User: Which surface of the archaeal UPF0200 protein DRN29_10145 does this 63-residue minibinder cover?

Target: MKVIAFTGLPGSGKSEAVNVAKEMGIKVVRMGDEIRKEARKMGLELNDKNLGKIADEMRREHGMDIWARRCLPEIKNDMVIIDGIRNIEEVELFRQHIKNFILIAIHASPNTRYERMMKRGREDDSLSEEDLKERDERELRWGIGNAVAMADIVVANEGSLDEFRKKIKKILEGN

Starting binder: MKKLELKRTDEAKDVRKEILDLAKENGLKDLIEIVEKFPNADVYQLVGLFRMYAPSEFVVIFN

Computed backbone of the complex, before any changes:
């Protein structure tokens, strides 16, 4: 059994890495799915406000690793990708329960990330570089930096999409 | 030369100083700026900032 998780700031390429895994037929276990299951049990509408509230309330009541604990039973295959790592407590839980757990940080410079995100958002003129800096700082305050610090591997994504996808595929194939 | 070397006994102030010295020597303005915005960062947070804001050829070595 091998478990891989990706982390990184917005625009670094996490969703691309997860997509490569899906295309290879690798199971993806999502913490967001556990949050949605809980919302359905409570009879709540599945919108961002309710899901965010449930996620935070459960972390306060049951520990910062609650959603990671809910994911453990879903980790049954020879190889699994975990999507949604938010904090160091989740990383520590997975390392404690999974012998072959690998955390991969995806790196792209601020300039590269901001250029990618501004190009994707330019249709509605909603994103500025300052907005993106504030988003990064918010993610850092929420603990993404601690998760990145614990990464076993750092993978650069400064070039083309094709180059990055090949890097990820090679990592997922060779381990 | 492009390495942040850490010892288990390092404190946040030591890691912070090493990061800032390395960043200044290499002209890494984005790294300096973000480190200064987090004056109370612990060792883990400082390592995370280094990994996210230093160019990819800069690596962390745990001793």
């Amino acid at each position: 059994m091998k478990v891989i998780a990706f982390t990184g700031l917005p625009g670094s390429g996490k969703s691309e890495a997860v997509n490569v895994a899906k295309e290879m037929g690798i199971k993806v276990v999502r913490m967001g799915d556990e949050i949605r299951k809980e919302a359905r049990k409570m009879g709540l509408e599945l919108n961002d406000k309710n899901l965010g509230k449930i996620a935070d309330e459960m972390r306060r009541e049951h520990g910062m690793d609650i959603w990671a604990r809910r994911c453990l039973p879903e980790i049954k295959n020879d190889m699994v990708i975990i999507d949604g790592i938010r904090n160091i407590e989740e990383v520590e839980l997975f390392r404690q329960h999974i012998k072959n757990f690998i955390l991969i940080a995806i790196h792209a410079s601020p300039n590269t990330r901001y250029e990618r995100m501004m190009k994707r958002g330019r249709e509605d003129d909603s994103l500025s570089e300052e907005d993106l800096k504030e988003r990064d700082e918010r993610e850092l305050r929420w603990g993404i930096g601690n998760a990145v610090a614990m990464a076993d591997i750092v993978v650069a994504n400064e070039g083309s999409l094709d180059e990055f996808r090949k890097k990820i595929k090679k990592i997922l194939e060779g381990n | 030369m492009k390495k942040l070397e850490l010892k288990r006994t390092d404190e946040a102030k030591d890691v912070r100083k090493e990061i800032l010295d390395l960043a200044k020597e290499n002209g890494l303005k984005d790294l300096i700026e973000i480190v200064e915005k987090f004056p109370n960062a612990d060792v883990y947070q400082l390592v995370g900032l280094f990994r996210m804001y230093a160019p990819s050829e800069f690596v962390v070595i745990f001793n």

Expert: It covers a mostly helical patch running from target E137 and L140 to V148, A149 and M150, along with nearby loop and strand residues such as L9 and H107. The binder meets it mainly through its second and third helices. All structures and outcomes here are computed by a prediction model, with nothing measured in a lab.

User: What does the first candidate, F38->W + R51->K, do?

Expert: It ranks worse than the start. Binder loop residue F38 lies against target E137, L140 and R141, while R51, in the third helix, hydrogen-bonds to the backbone of target V148, A149 and A151. Tryptophan is bulkier, and lysine has fewer hydrogen-bond donors. The candidate cannot be placed reliably, and either substitution could be responsible.

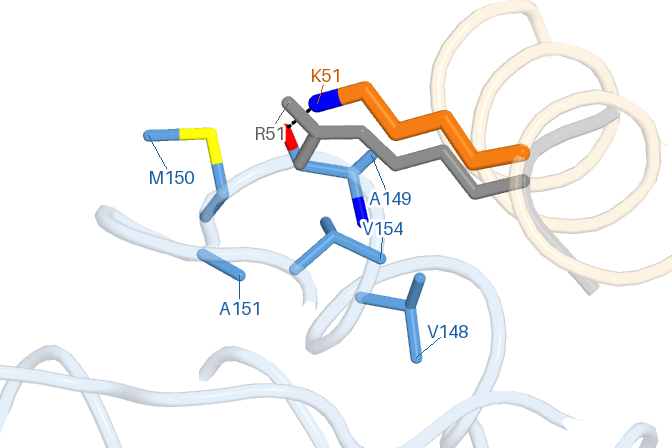
R51->K near target V148, A149 and A151, with the old side chain gray, the new one orange and target residues blue. Dashes in these pictures mark polar contacts in a single prediction; only those that persist from model to model count as bonds in the text.

User: What about G48->P + S56->T?

Expert: Predicted affinity decreases sharply, and the binding arrangement becomes uncertain. Binder G48 only grazes target G145, V148 and A149, as loop residue S56 does H107 and A156. Proline could distort the third helix, though its effect cannot be separated from the threonine's.

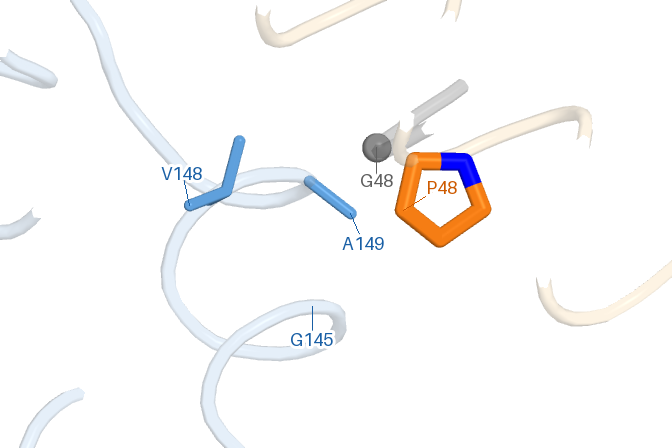
G48->P beside target G145, V148 and A149.

User: And R51->D alone?

Expert: This candidate ranks far worse, with no dependable placement on the target. Arginine's long side chain can donate hydrogen bonds to backbone carbonyls while resting against target V148 and V154. Aspartate is short and negative, so it probably does neither.

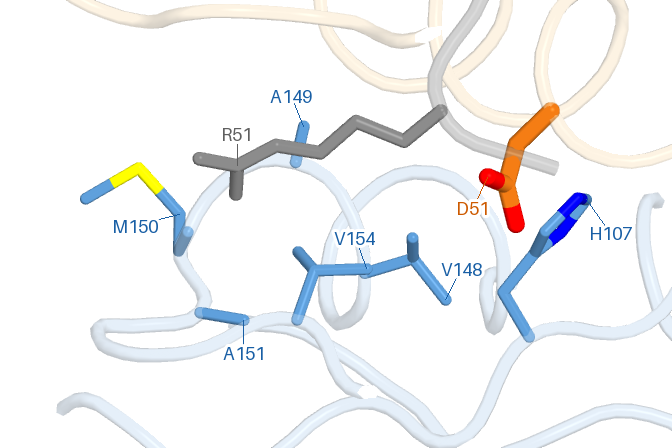
R51->D with target H107, V148, A149, A151 and V154.

User: How does Y53->L fare?

Expert: It is expected to reduce affinity. Binder Y53 ends the third helix and nestles against target L9, P110 and L140. Leucine may be too small to span them, although the new complex is too uncertain to show this.

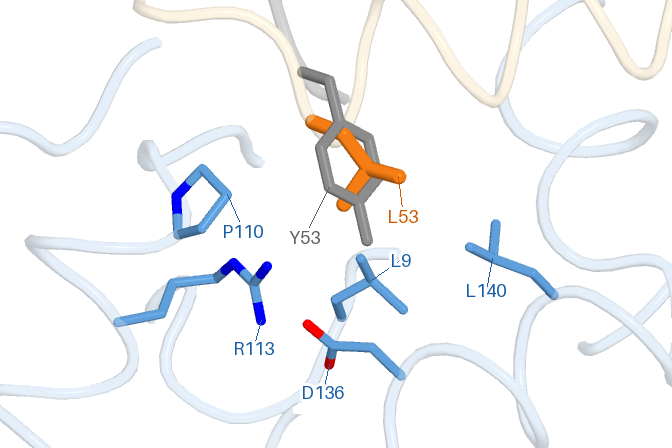
Y53->L near target L9, P110 and L140.

User: What happens with A54->T?

Expert: The substitution is predicted to impair binding. This binder loop position keeps its backbone hydrogen bond to target H107, but binder M52 loses its own bond to that residue. The branched threonine may shift the local backbone.

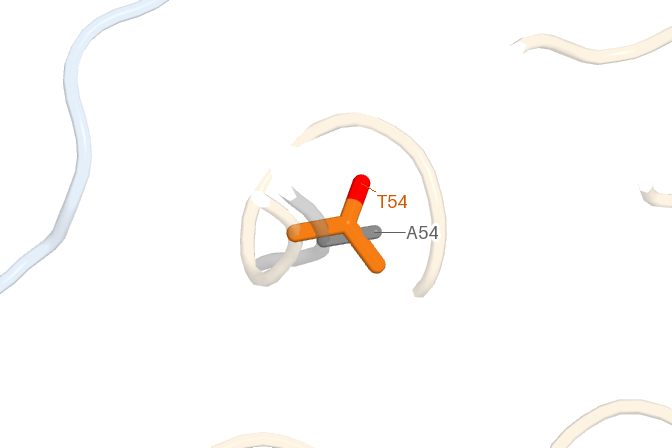
A54->T, with no target residue near enough to be drawn.

User: What comes of M52->W + S56->N?

Expert: The pair ranks much worse and yields no trustworthy complex. Binder M52, in the third helix, fits among target L9, L140 and V148, where tryptophan may be too bulky. Asparagine at the lightly engaged position 56 could also contribute.

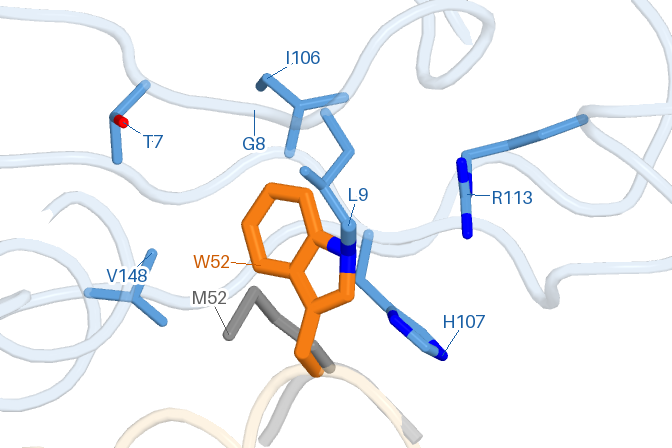
M52->W among target L9, H107, R113 and V148.

User: How about L49->D?

Expert: Predicted affinity falls steeply, and no clear binding mode emerges. Binder L49, also in the third helix, makes a hydrophobic contact with target L140. Putting a charge against that leucine is probably costly.

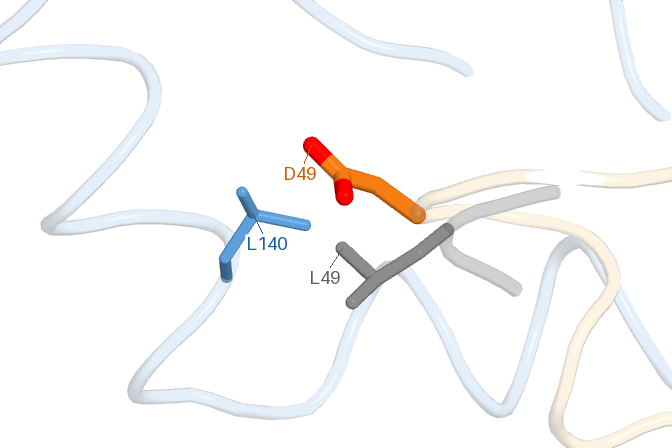
L49->D next to target L140.

User: What does R8->K do?

Expert: It ranks far better and becomes the best design so far. Neither residue at this binder loop position contacts the target consistently. Elsewhere, binder D42 gains a hydrogen bond to target N146, and binder Y44 adds contacts with target I88 and N146. The effect seems indirect, and the contacts do not explain how it arises.

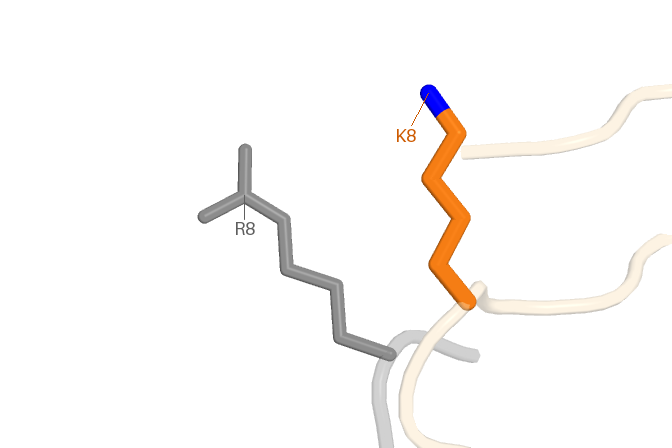
R8->K, with the old binder overlaid on the new pose and no target residue near enough to be drawn.

User: With K8 in place, what about R51->Y?

Expert: It is expected to reduce affinity greatly, and the binder's position becomes unreliable. Tyrosine offers a hydrophobic ring, but probably cannot reproduce arginine's hydrogen bonds to the backbone of target V148, A149 and A151.

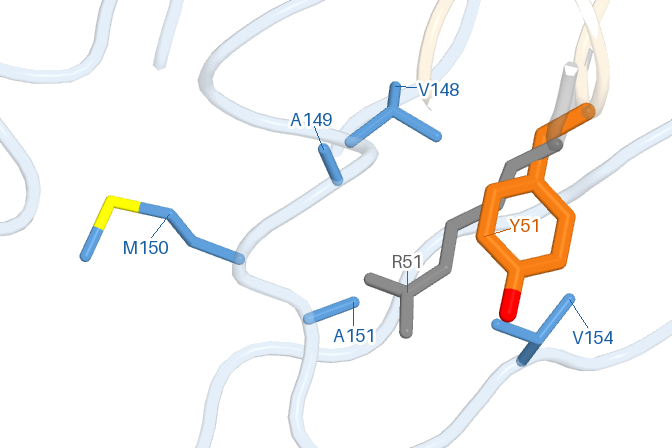
R51->Y near target V148, A149, A151 and V154.

User: And D14->S + L49->M?

Expert: Together they are predicted to improve binding, and both carry forward. Binder position 14, in the first helix, has no lasting target contact before or after. M49 stays hydrophobic but only brushes target L140. Binder M52 and Y53 lose contact with L140, while Y53 gains a hydrogen bond to target D136. That bond may help, but neither substitution can be credited alone.

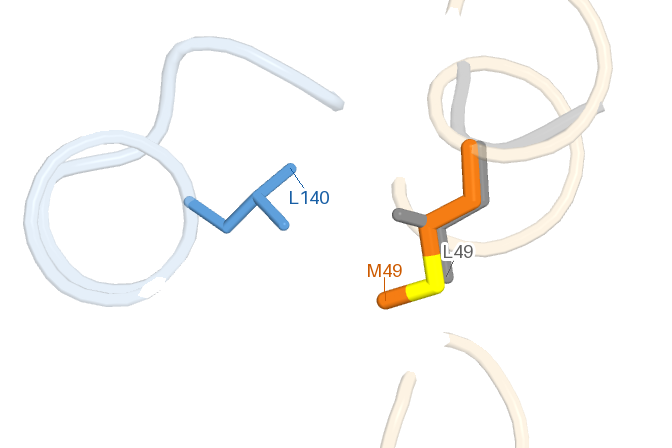
L49->M beside target L140.

User: How does R51->Q compare?

Expert: It ranks worse than the best design so far. Glutamine keeps the backbone hydrogen bond to target H107 and still touches V148 and V154, but the bonds to the backbone of V148, A149 and A151 disappear. Binder Q45 gains a hydrogen bond to the backbone of target L140, which apparently does not compensate.

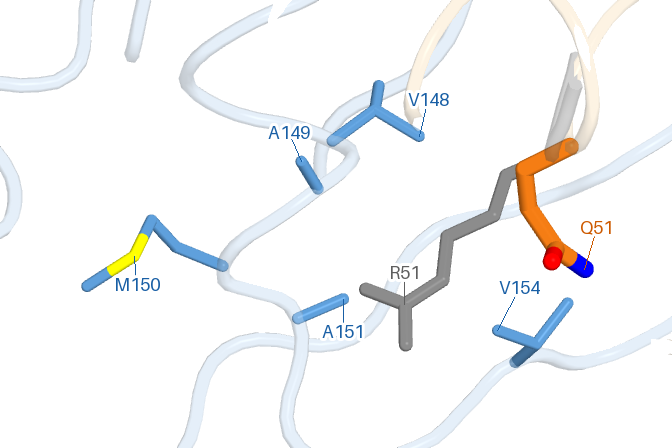
R51->Q with target V148, A149, A151 and V154.

User: What is the result of K37->R + Y44->G?

Expert: Predicted affinity decreases. In the binder's second helix, R37 preserves lysine's salt bridge with target E137. In the third, Y44 lies against target I88, N146, A149 and M150, whereas glycine just skims G145, N146 and A149. Binder F62 also loses contact with A149. The missing ring is the likelier cause, though this pair does not isolate it.

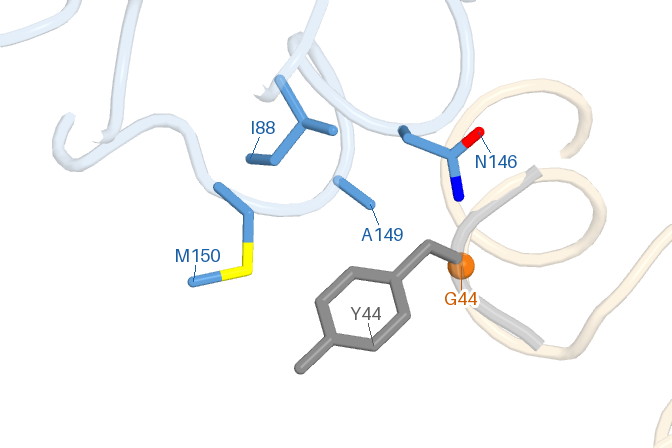
Y44->G near target I88, N146, A149 and M150.

User: What about Y44->N by itself?

Expert: This one ranks far worse. Asparagine still touches target N146 but gives up I88, A149 and M150, and binder F62 again loses A149. A small polar side chain seems a poor match for this largely hydrophobic patch, though the contacts do not explain why the drop exceeds that of the glycine candidate.

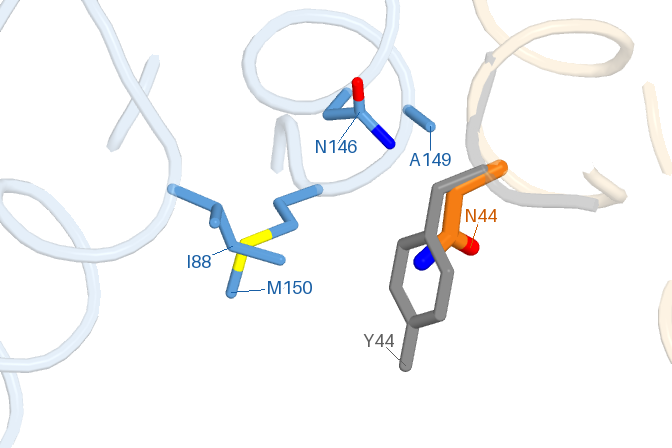
Y44->N with target I88, N146, A149 and M150.

User: And Y44->V + R51->Y?

Expert: The combination is predicted to impair binding severely. Valine reaches only target N146, and binder D42 loses its hydrogen bond there. Y51 keeps the backbone bond to target H107 and touches V148 and A149, but lacks arginine's other hydrogen bonds. Binder M52 and Y53 regain target L140, apparently too little to offset this. R51->Y is already unfavorable alone, so valine's share is unclear.

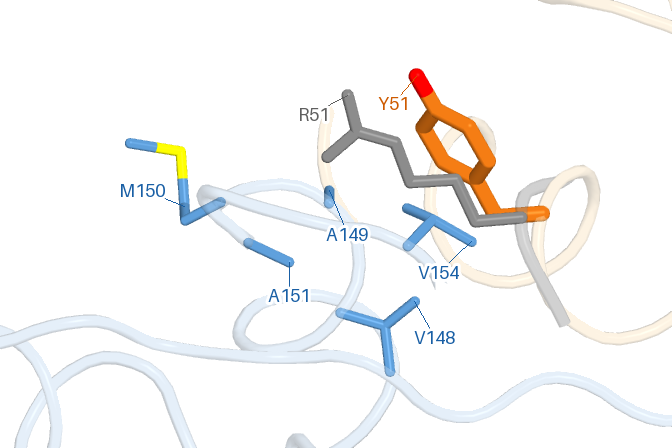
R51->Y beside target V148, A149, M150 and A151.

User: What does K37->P do?

Expert: It is expected to reduce affinity substantially. The salt bridge with target E137 vanishes, and proline hardly reaches that residue. It may also bend the binder's second helix, so the lost charge need not be the whole explanation.

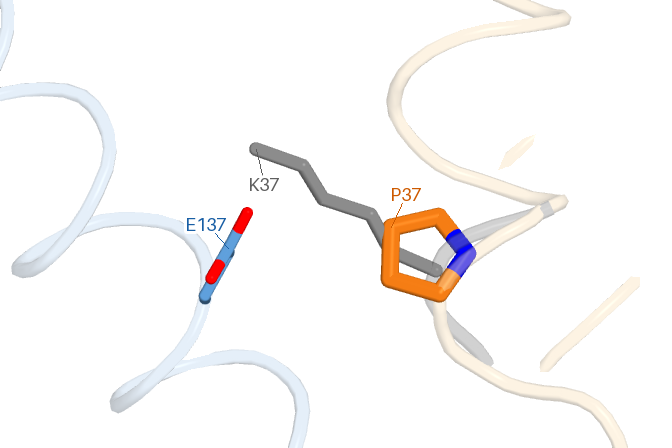
K37->P next to target E137.

User: How does M52->L fare?

Expert: Predicted affinity increases, and the substitution is kept. Leucine retains methionine's contacts with target L9 and V148 and the backbone hydrogen bond to H107, while giving up a contact with I144. Binder M49 and Y53 now settle against target L140. The more compact side chain may let these neighbors fit more closely.

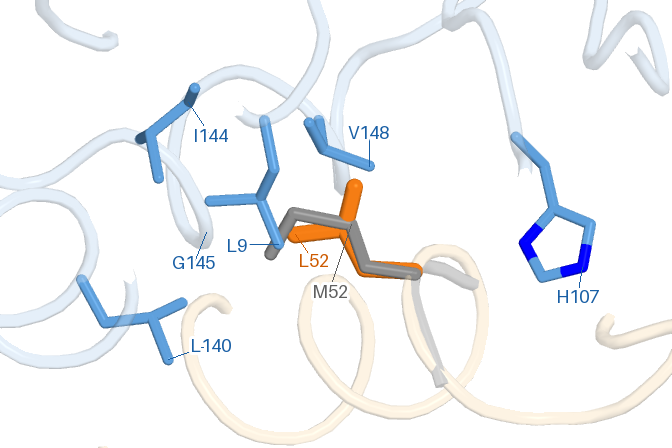
L52 from the M52->L substitution among target L9, H107, L140, I144 and V148.

User: Which design is best overall?

Expert: The one carrying R8->K + D14->S + L49->M + M52->L. It ranks far better than the start, and its interface is predicted with confidence.

Final binder: MKKLELKKTDEAKSVRKEILDLAKENGLKDLIEIVEKFPNADVYQLVGMFRLYAPSEFVVIFN

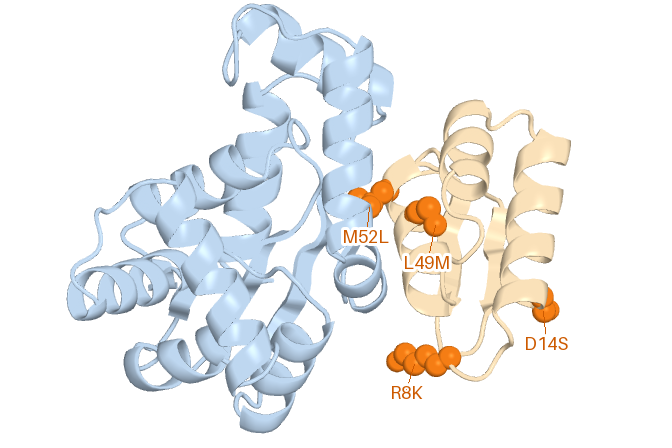
The whole final complex, with the target pale blue, the binder pale orange and the side chains that differ from the start as orange spheres.

User: So what does this target want from a binder?

Expert: The predictions favor a binder whose third helix carries most of the interface. They favor arginine at 51, bonding to the backbone of target V148, A149 and A151, and tyrosine at 44, covering target I88, N146, A149 and M150. Tyrosine also suits 53, where it spans target L9, P110 and L140 and hydrogen-bonds to D136. Positions 49 and 52 appear to need medium-sized hydrophobic side chains, with methionine and leucine in the best design. Alanine is preferred to threonine at 54, where the backbone meets target H107.

Around that core, the modelled interface has a positive side chain at binder 37 facing target E137, binder I34 and F38 against L140, and binder D42 bonded to N146. Lysine is favored at binder position 8, despite making no lasting contact.

The predictions argue against replacing R51, shrinking Y44 or Y53, putting a negative charge at 49, or placing proline at 37. Proline at 48 and tryptophan at 38 or 52 also look risky, though each appears only alongside another substitution.